Reading a nanobody interface on a Flavobacterium Arm domain

An arginine stands out from a helix of our target, with an aspartate one turn before it and two isoleucines close by. It puts a long, positively charged side chain right where polar surface meets greasy surface. The target is the Arm DNA-binding domain-containing protein from Flavobacterium, possibly just one domain of it, and the binder is a nanobody of 118 residues.

Here is the target: MKRKVSILFYAKRAKANVNGLVPIYTRITINGKRIELSSNRFVEISKWSTEAGKMKGNSEEARSINNHLDMLRIQIIDMQMELGLT

And here is the starting nanobody: QVQLQESGGGLVQAGGSLRLSCAGSGRLSDSYMVAWFRQAPGKEREFVSSIRLDDGSAVYRDSVKGRFTIARDNAANAVYLQMNSLKPEDTAVYYCAAVDQRSGDVYWGQGTQVTVSS

The predicted pose of the binder on its target:
């Protein structure tokens, strides 16, 4: 029996504010079912890399956002193992 | 698709060193984040360290900072965990996991035993 889990971060452009900042969302897919959560971070859309799942560049803002996303990714992986969803 | 294989575990005396390797059967491209977890008998699994392969950014559990180093080995298509100044508390089965950030897919290795004797 195989179980498939995926974790994606994306900028949800439909929720952009008037300043052009877009919230970053987390999409977790477990055997085809999707759960979407706010990652509680915003990014200027021109600085977001959909292919890399991160903010571009080496600024302090980029490091802070990307570290936050990495910690979320780690937490979700850990929950998957704890819940036996593999 | 990537299959992960851990190696480098073993028995070592306290204060010693080991290097764990997490090798991919397929190429571990820059789109991956690789993480190490460990689980001691009777305890919950815990995060140890992670590395983002596109820029080498690493995160460490506080209790291993300064003793463990995670790094990419491009030549071996692997990520290694250098473990120095080992303590009996580091005894556990160590697992690697990889997340492909393009597809979102998650892969796990089967684990390698590390035992640190006093």
């Amino acid at each position: 029996m195989k179980r498939k889990v995926s974790i994606l971060f994306y900028a949800k452009r439909a929720k952009a504010n008037v300043n052009g900042l877009v919230p970053i969302y987390t999409r977790i897919t477990i055997n085809g079912k999707r759960i979407e959560l706010s990652s509680n971070r915003f990014v200027e859309i021109s600085k977001w890399s959909t292919e890399a799942g991160k903010m571009k560049g080496n600024s302090e803002e980029a490091r802070s956002i990307n570290n936050h996303l990495d910690m979320l990714r780690i937490q979700i992986i850990d929950m998957q193992m704890e819940l036996g969803l593999t | 698709q990537v299959q992960l294989q851990e190696s480098g575990g073993g028995l070592v005396q306290a204060g010693g060193s080991l290097r764990l390797s997490c090798a991919g059967s397929g190429r571990l491209s820059d789109s991956y984040m690789v993480a190490w977890f460990r689980q001691a008998p009777g305890k919950e699994r815990e995060f140890v360290s992670s590395i983002r392969l596109d820029d080498g950014s690493a995160v460490y559990r506080d209790s291993v900072k300064g003793r463990f180093t995670i790094a990419r080995d491009n030549a071996a298509n692997a990520v290694y965990l250098q473990m120095n100044s080992l303590k009996p508390e580091d005894t556990a089965v160590y697992y690697c996991a990889a997340v492909d950030q393009r597809s979102g897919d998650v892969y796990w290795g089967q684990g390698t035993q590390v035992t640190v004797s006093s």

Every structure and every change in binding comes from a prediction model's assessment of the interface, so none of it is measured. Residues are numbered sequentially along each chain, not by an antibody scheme.

That arginine is the target's R73, and its neighbours are D70, I74 and I77. The nanobody lays framework residues against their helix, reaches the target's K54 with CDR2, and runs CDR3 along a strand at the target's V5 to I7. We compare each variant with the reference, the best design so far.

We begin in CDR3. For R102P, predicted binding to the target is steady. The arginine lies against the target's E51 and forms a salt bridge with it, while proline makes no lasting contact. Hydrogen bonds from the binder's Q101 and V106 also disappear. These losses seem tolerable here, but the reference stays as it is.

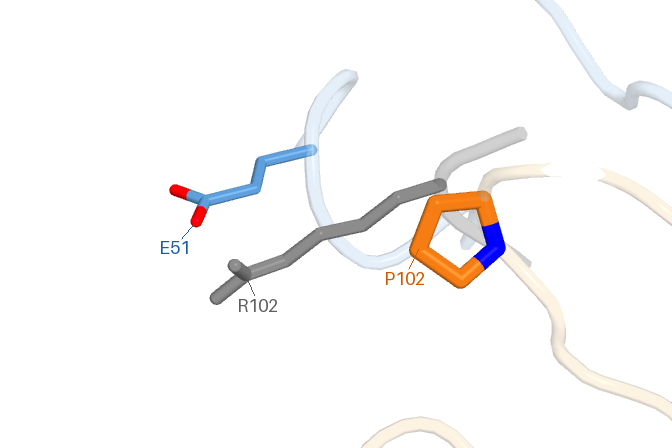
R102P near the target's E51, with the old side chain gray, the new one orange and target residues blue. Only one of the repeated predictions is pictured each time, with dashes for its possible hydrogen bonds; the discussion ignores those that don't recur across predictions.

In terms of predicted binding, V99R is a step backward. This CDR3 valine rests on the target's R73 and I77, and with arginine the model finds no convincing arrangement of the complex. A long cation is probably a poor match for a spot between another arginine and a hydrophobic side chain. We keep valine.

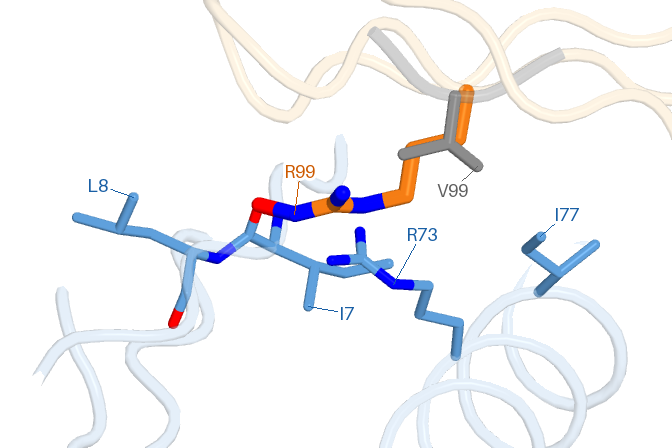
V99R with the target's I7, L8, R73 and I77.

With M33D and D54Q together, the nanobody is expected to bind far more loosely. In the reference, M33 of CDR1 lies against the target's D70 and R73, and D54 of CDR2 pairs with the target's K54. The variant has no reliable placement. One change brings a negative charge near D70 and the other removes a salt bridge, so either could be responsible. Neither is kept.

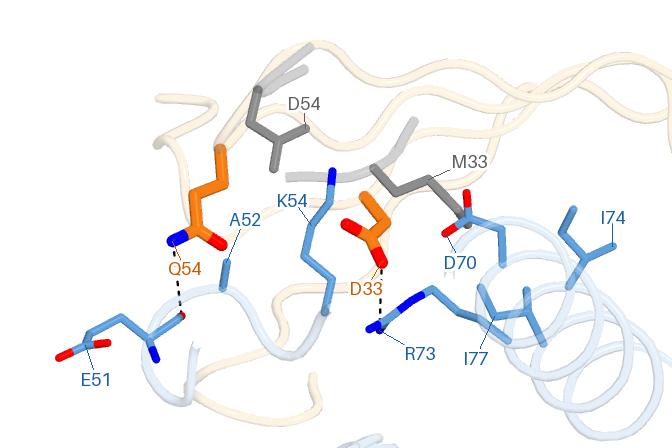
M33D and D54Q among target residues including K54, D70, R73 and I74.

For A97P with Q101K, both in CDR3, predicted binding is higher. Alanine only grazes the target's I77, whereas proline settles against it. Glutamine hydrogen-bonds to the target's R73; lysine still lies along R73, despite the like charge, and adds a salt bridge to D70. The binder's R52 also gains a hydrogen bond to the target's N67. Packing and charge pairing may both help, though we cannot divide the credit. This becomes the reference.

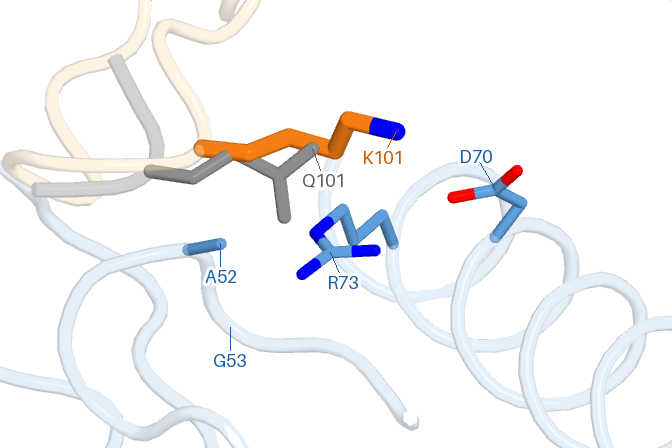
Q101K with the target's A52, G53, D70 and R73.

As for modelled binding, G104R is a long step backward. This CDR3 glycine makes a backbone-to-backbone hydrogen bond with the target's I7, and the arginine variant cannot be placed with confidence. Where two backbones come this close, there may be no room for a side chain. Glycine stays.

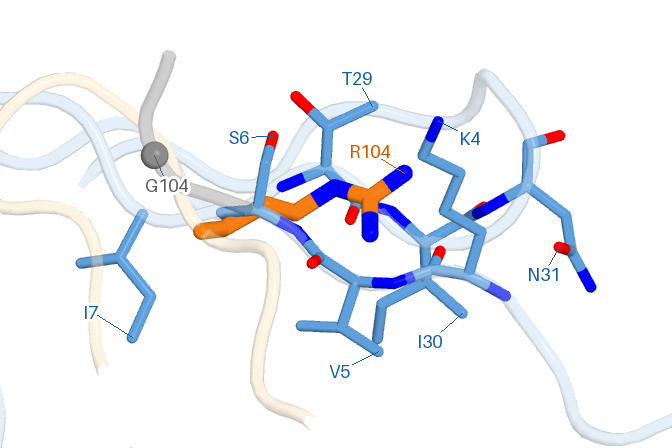
G104R laid onto the reference pose, near the target's K4 to I7 and T29 to N31.

With D54Y, the nanobody is predicted to hold the target much more loosely. Tyrosine cannot supply the negative charge that pairs with the target's K54, and no dependable complex emerges. Since this change comes alone, it suggests that the aspartate matters in its own right, and we retain it.

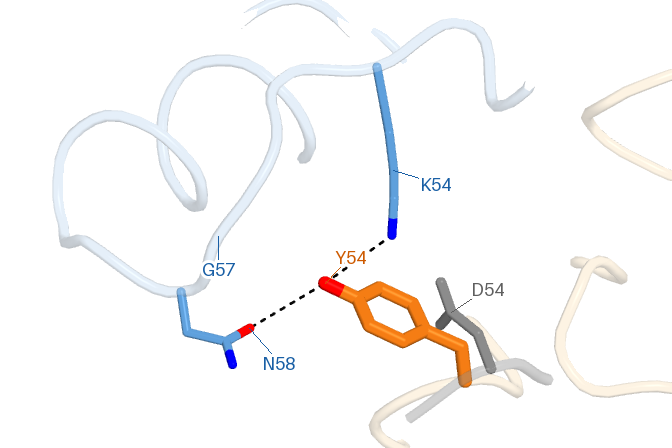
The binder's D54Y with the target's K54, G57 and N58.

For G104K, computed binding is far lower. Lysine is slimmer at the tip than arginine, yet again a backbone bond to the target's I7 gives way to an uncertain pose. Crowding at the strand remains a reasonable reading, although both replacements are also positively charged. The reference is unchanged.

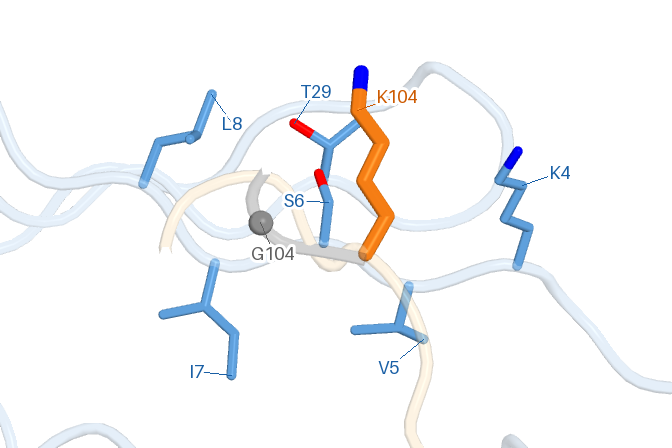
G104K laid onto the reference pose, beside the target's K4 to L8 and T29.

In predicted binding, S57F in CDR2 is an improvement on the reference. Serine has no persistent contact, and phenylalanine just brushes the target's N67. Farther off, the framework's F37 picks up the target's M81, and W108 picks up Q80. The ring's own contact is too faint to explain much, so the benefit may lie in how the whole nanobody sits. We carry F57 forward.

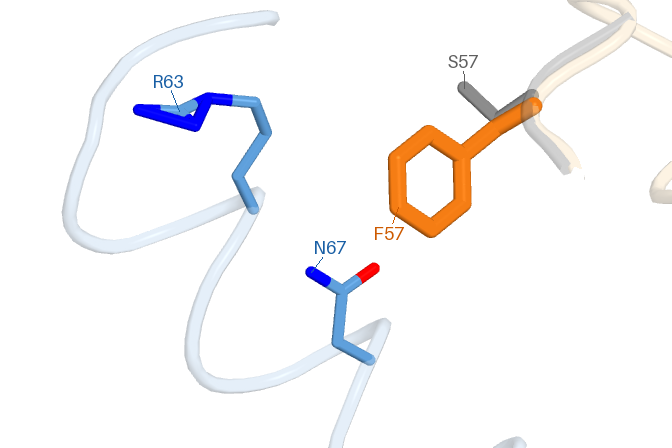
S57F with the target's R63 and N67.

The variant combining R52Y and R102K is expected to bind much more loosely. R52 in CDR2 has a hydrogen bond to the target's N67 and a salt bridge to D70. Tyrosine touches D70 and hydrogen-bonds to it, but offers no charge. K102 loses the target's E51, and the nanobody adopts a different pose. Since proline was tolerated at 102, suspicion falls on position 52, though this pair cannot prove it. Both arginines stay.

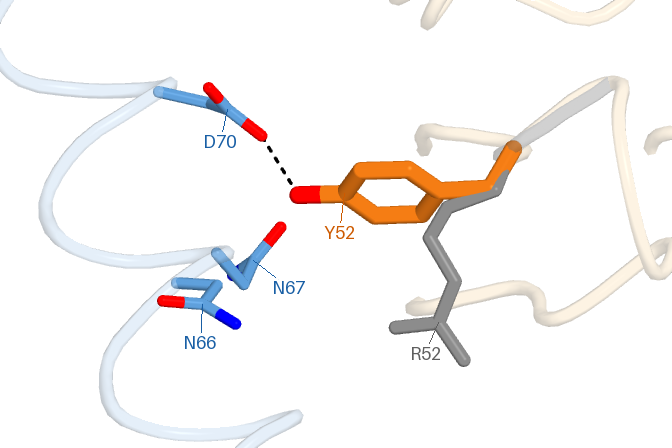
R52Y near the target's N66, N67 and D70, with the old binder laid onto the new pose.

For R102L with G104A, predicted binding is much lower. The reference uses these positions to reach the target's E51 and I7, and the variant has no trustworthy pose. Even a methyl group at 104 may be too much, which would fit the crowding idea, but the leucine could contribute too. We drop both.

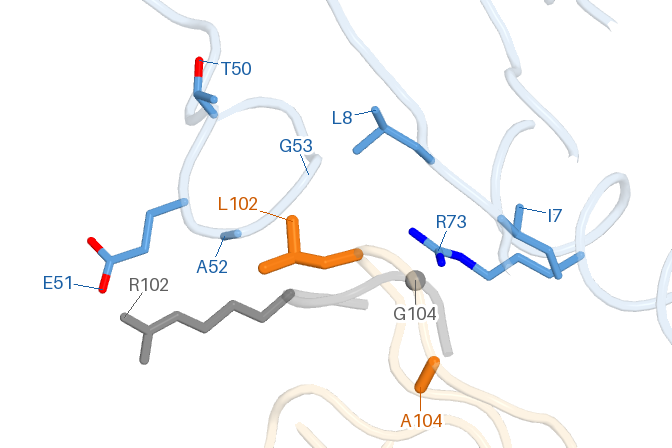
R102L and G104A with target residues including I7, L8, E51 and R73.

In terms of expected binding, V99L is a large step backward. Valine sits on the target's I77, while leucine instead meets D70, R73 and I74. The binder's R52 no longer packs against D70, nor V106 against the target's V5. Leucine is hydrophobic too, so the likely trouble is size and shape, with one extra carbon disturbing the fit. Valine remains.

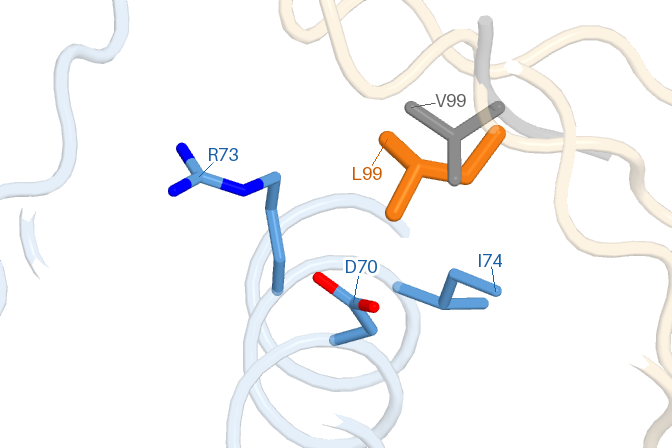
V99L by the target's D70, R73 and I74, with the old binder laid onto the new pose.

With M33L, the nanobody is predicted to bind more tightly. Leucine touches the same target residues as methionine does, D70, R73 and I74. Nearby, the binder's V99 regains contact with R73, while R52 loses some packing on D70. The contacts alone do not explain the gain; perhaps the shorter, less flexible side chain fits more snugly. This is our new reference.

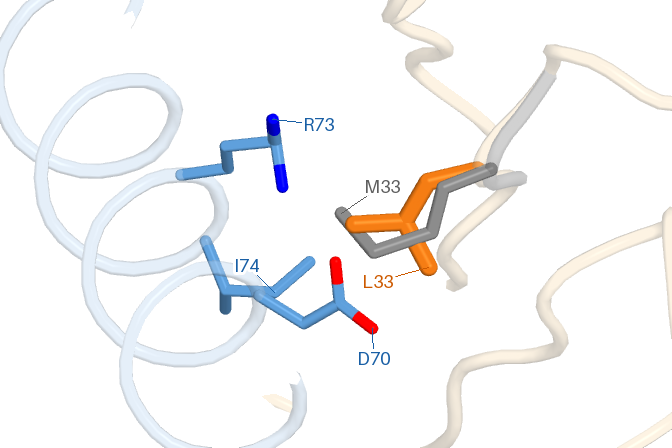
M33L against the target's D70, R73 and I74.

For K101W, modelled binding is far lower. Tryptophan gives up the salt bridge to the target's D70 and the packing along R73, and lies on A52 instead. The binder's F57 now rests on the target's N67, but R52 comes close to the like charge of the target's K54. The ring apparently cannot replace a slender side chain that reaches the aspartate, so we keep lysine.

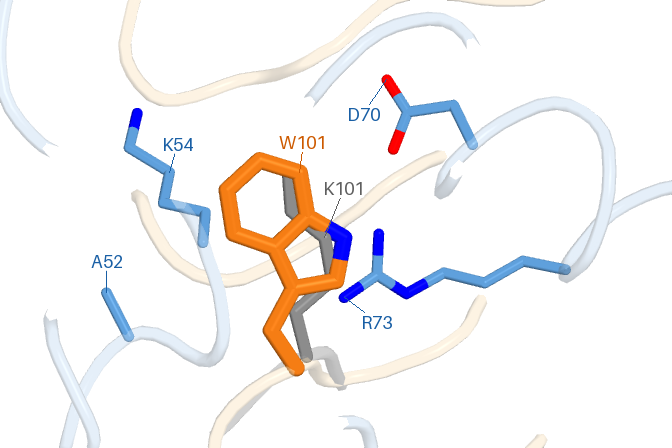
K101W with the target's A52, K54, D70 and R73.

In predicted binding, A58T with D105Y is a step forward. Position 58 in CDR2 has no lasting target contact with either residue. In CDR3, D105 by now only skims the target's V5 and S6, whereas tyrosine packs against S6, and the binder's W108 gains contact with V5. Better coverage of the strand is a plausible reason, though an indirect effect of threonine cannot be excluded. Both changes enter the reference.

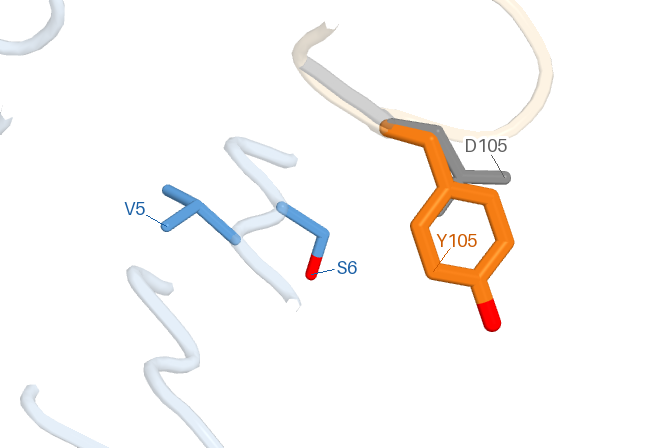
D105Y beside the target's V5 and S6.

With L33I and R102H, the nanobody is expected to bind far more loosely. Isoleucine keeps the target's D70 but loses R73 and I74. Histidine still touches the target's E51, without the salt bridge, and the binder's W108 loses the target's R3. Branching next to the backbone may keep isoleucine from reaching across the helix, but the two changes are not separated. Neither is adopted.

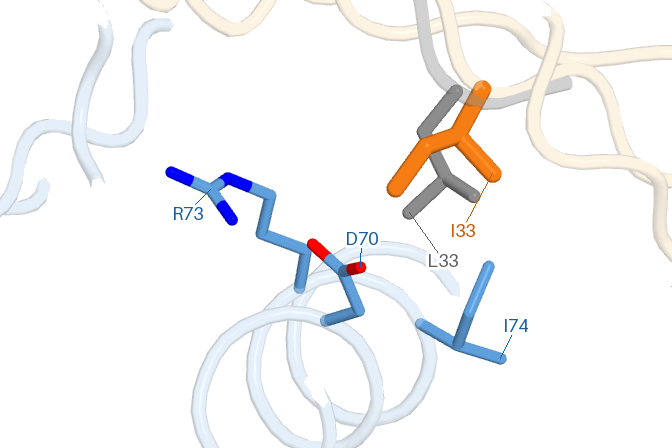
L33I with the target's D70, R73 and I74.

For P97Y with G104F, predicted binding is much lower. Proline nestles against the target's I77 and M81, glycine bonds to the backbone of I7, and with aromatic rings at both positions the model settles on no credible complex. Either ring could crowd the interface, so we leave the reference alone.

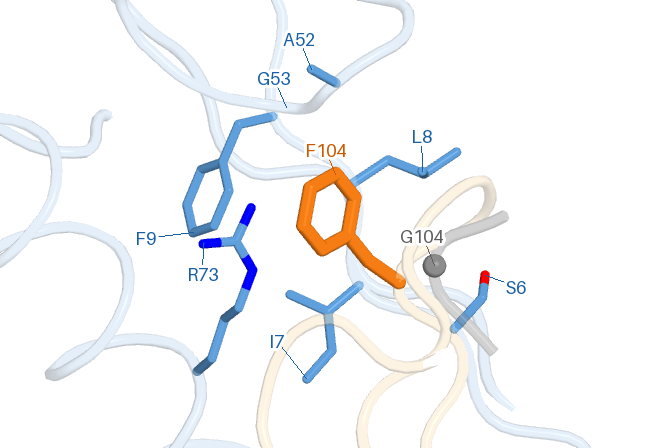
G104F laid onto the reference pose, near target residues including S6 to F9 and R73.

The best design overall therefore carries M33L, S57F, A58T, A97P, Q101K and D105Y. It is predicted to bind far better than the starting nanobody, and its interface is modelled with confidence.

Its sequence is: QVQLQESGGGLVQAGGSLRLSCAGSGRLSDSYLVAWFRQAPGKEREFVSSIRLDDGFTVYRDSVKGRFTIARDNAANAVYLQMNSLKPEDTAVYYCPAVDKRSGYVYWGQGTQVTVSS

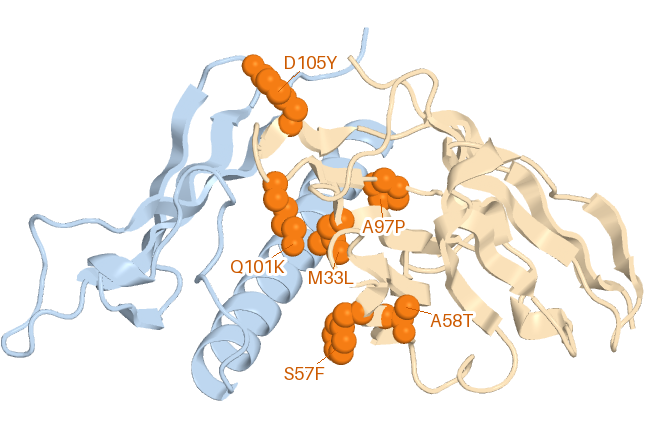
The final complex, with the target pale blue, the binder pale orange and side chains that differ from the start as orange spheres.

So what does this target want? Along its helix, the predictions favor closely fitted nonpolar side chains from the binder: leucine at 33, proline at 97 and valine at 99, covering the target's R73, I74, I77 and M81. Framework residues F37, F47 and Y95 extend that surface, and R45 pairs with the target's D78, though none of these was varied. They also favor matched charges, with the binder's R52 and K101 on the target's D70, and the binder's D54 on the target's K54. The salt bridge from the binder's R102 to E51 looks more dispensable.

At the target's strand, the predictions favor backbone pairing through the binder's G104 and V106, with Y105 and W108 packed alongside. Phenylalanine at 57 is favored too, for reasons that remain unclear. What they advise against is any of the side chains tried at 104, a longer residue at 99, an aspartate or isoleucine at 33 (each seen only alongside another change), and trading the charged partners of the target's D70 and K54 for aromatic rings.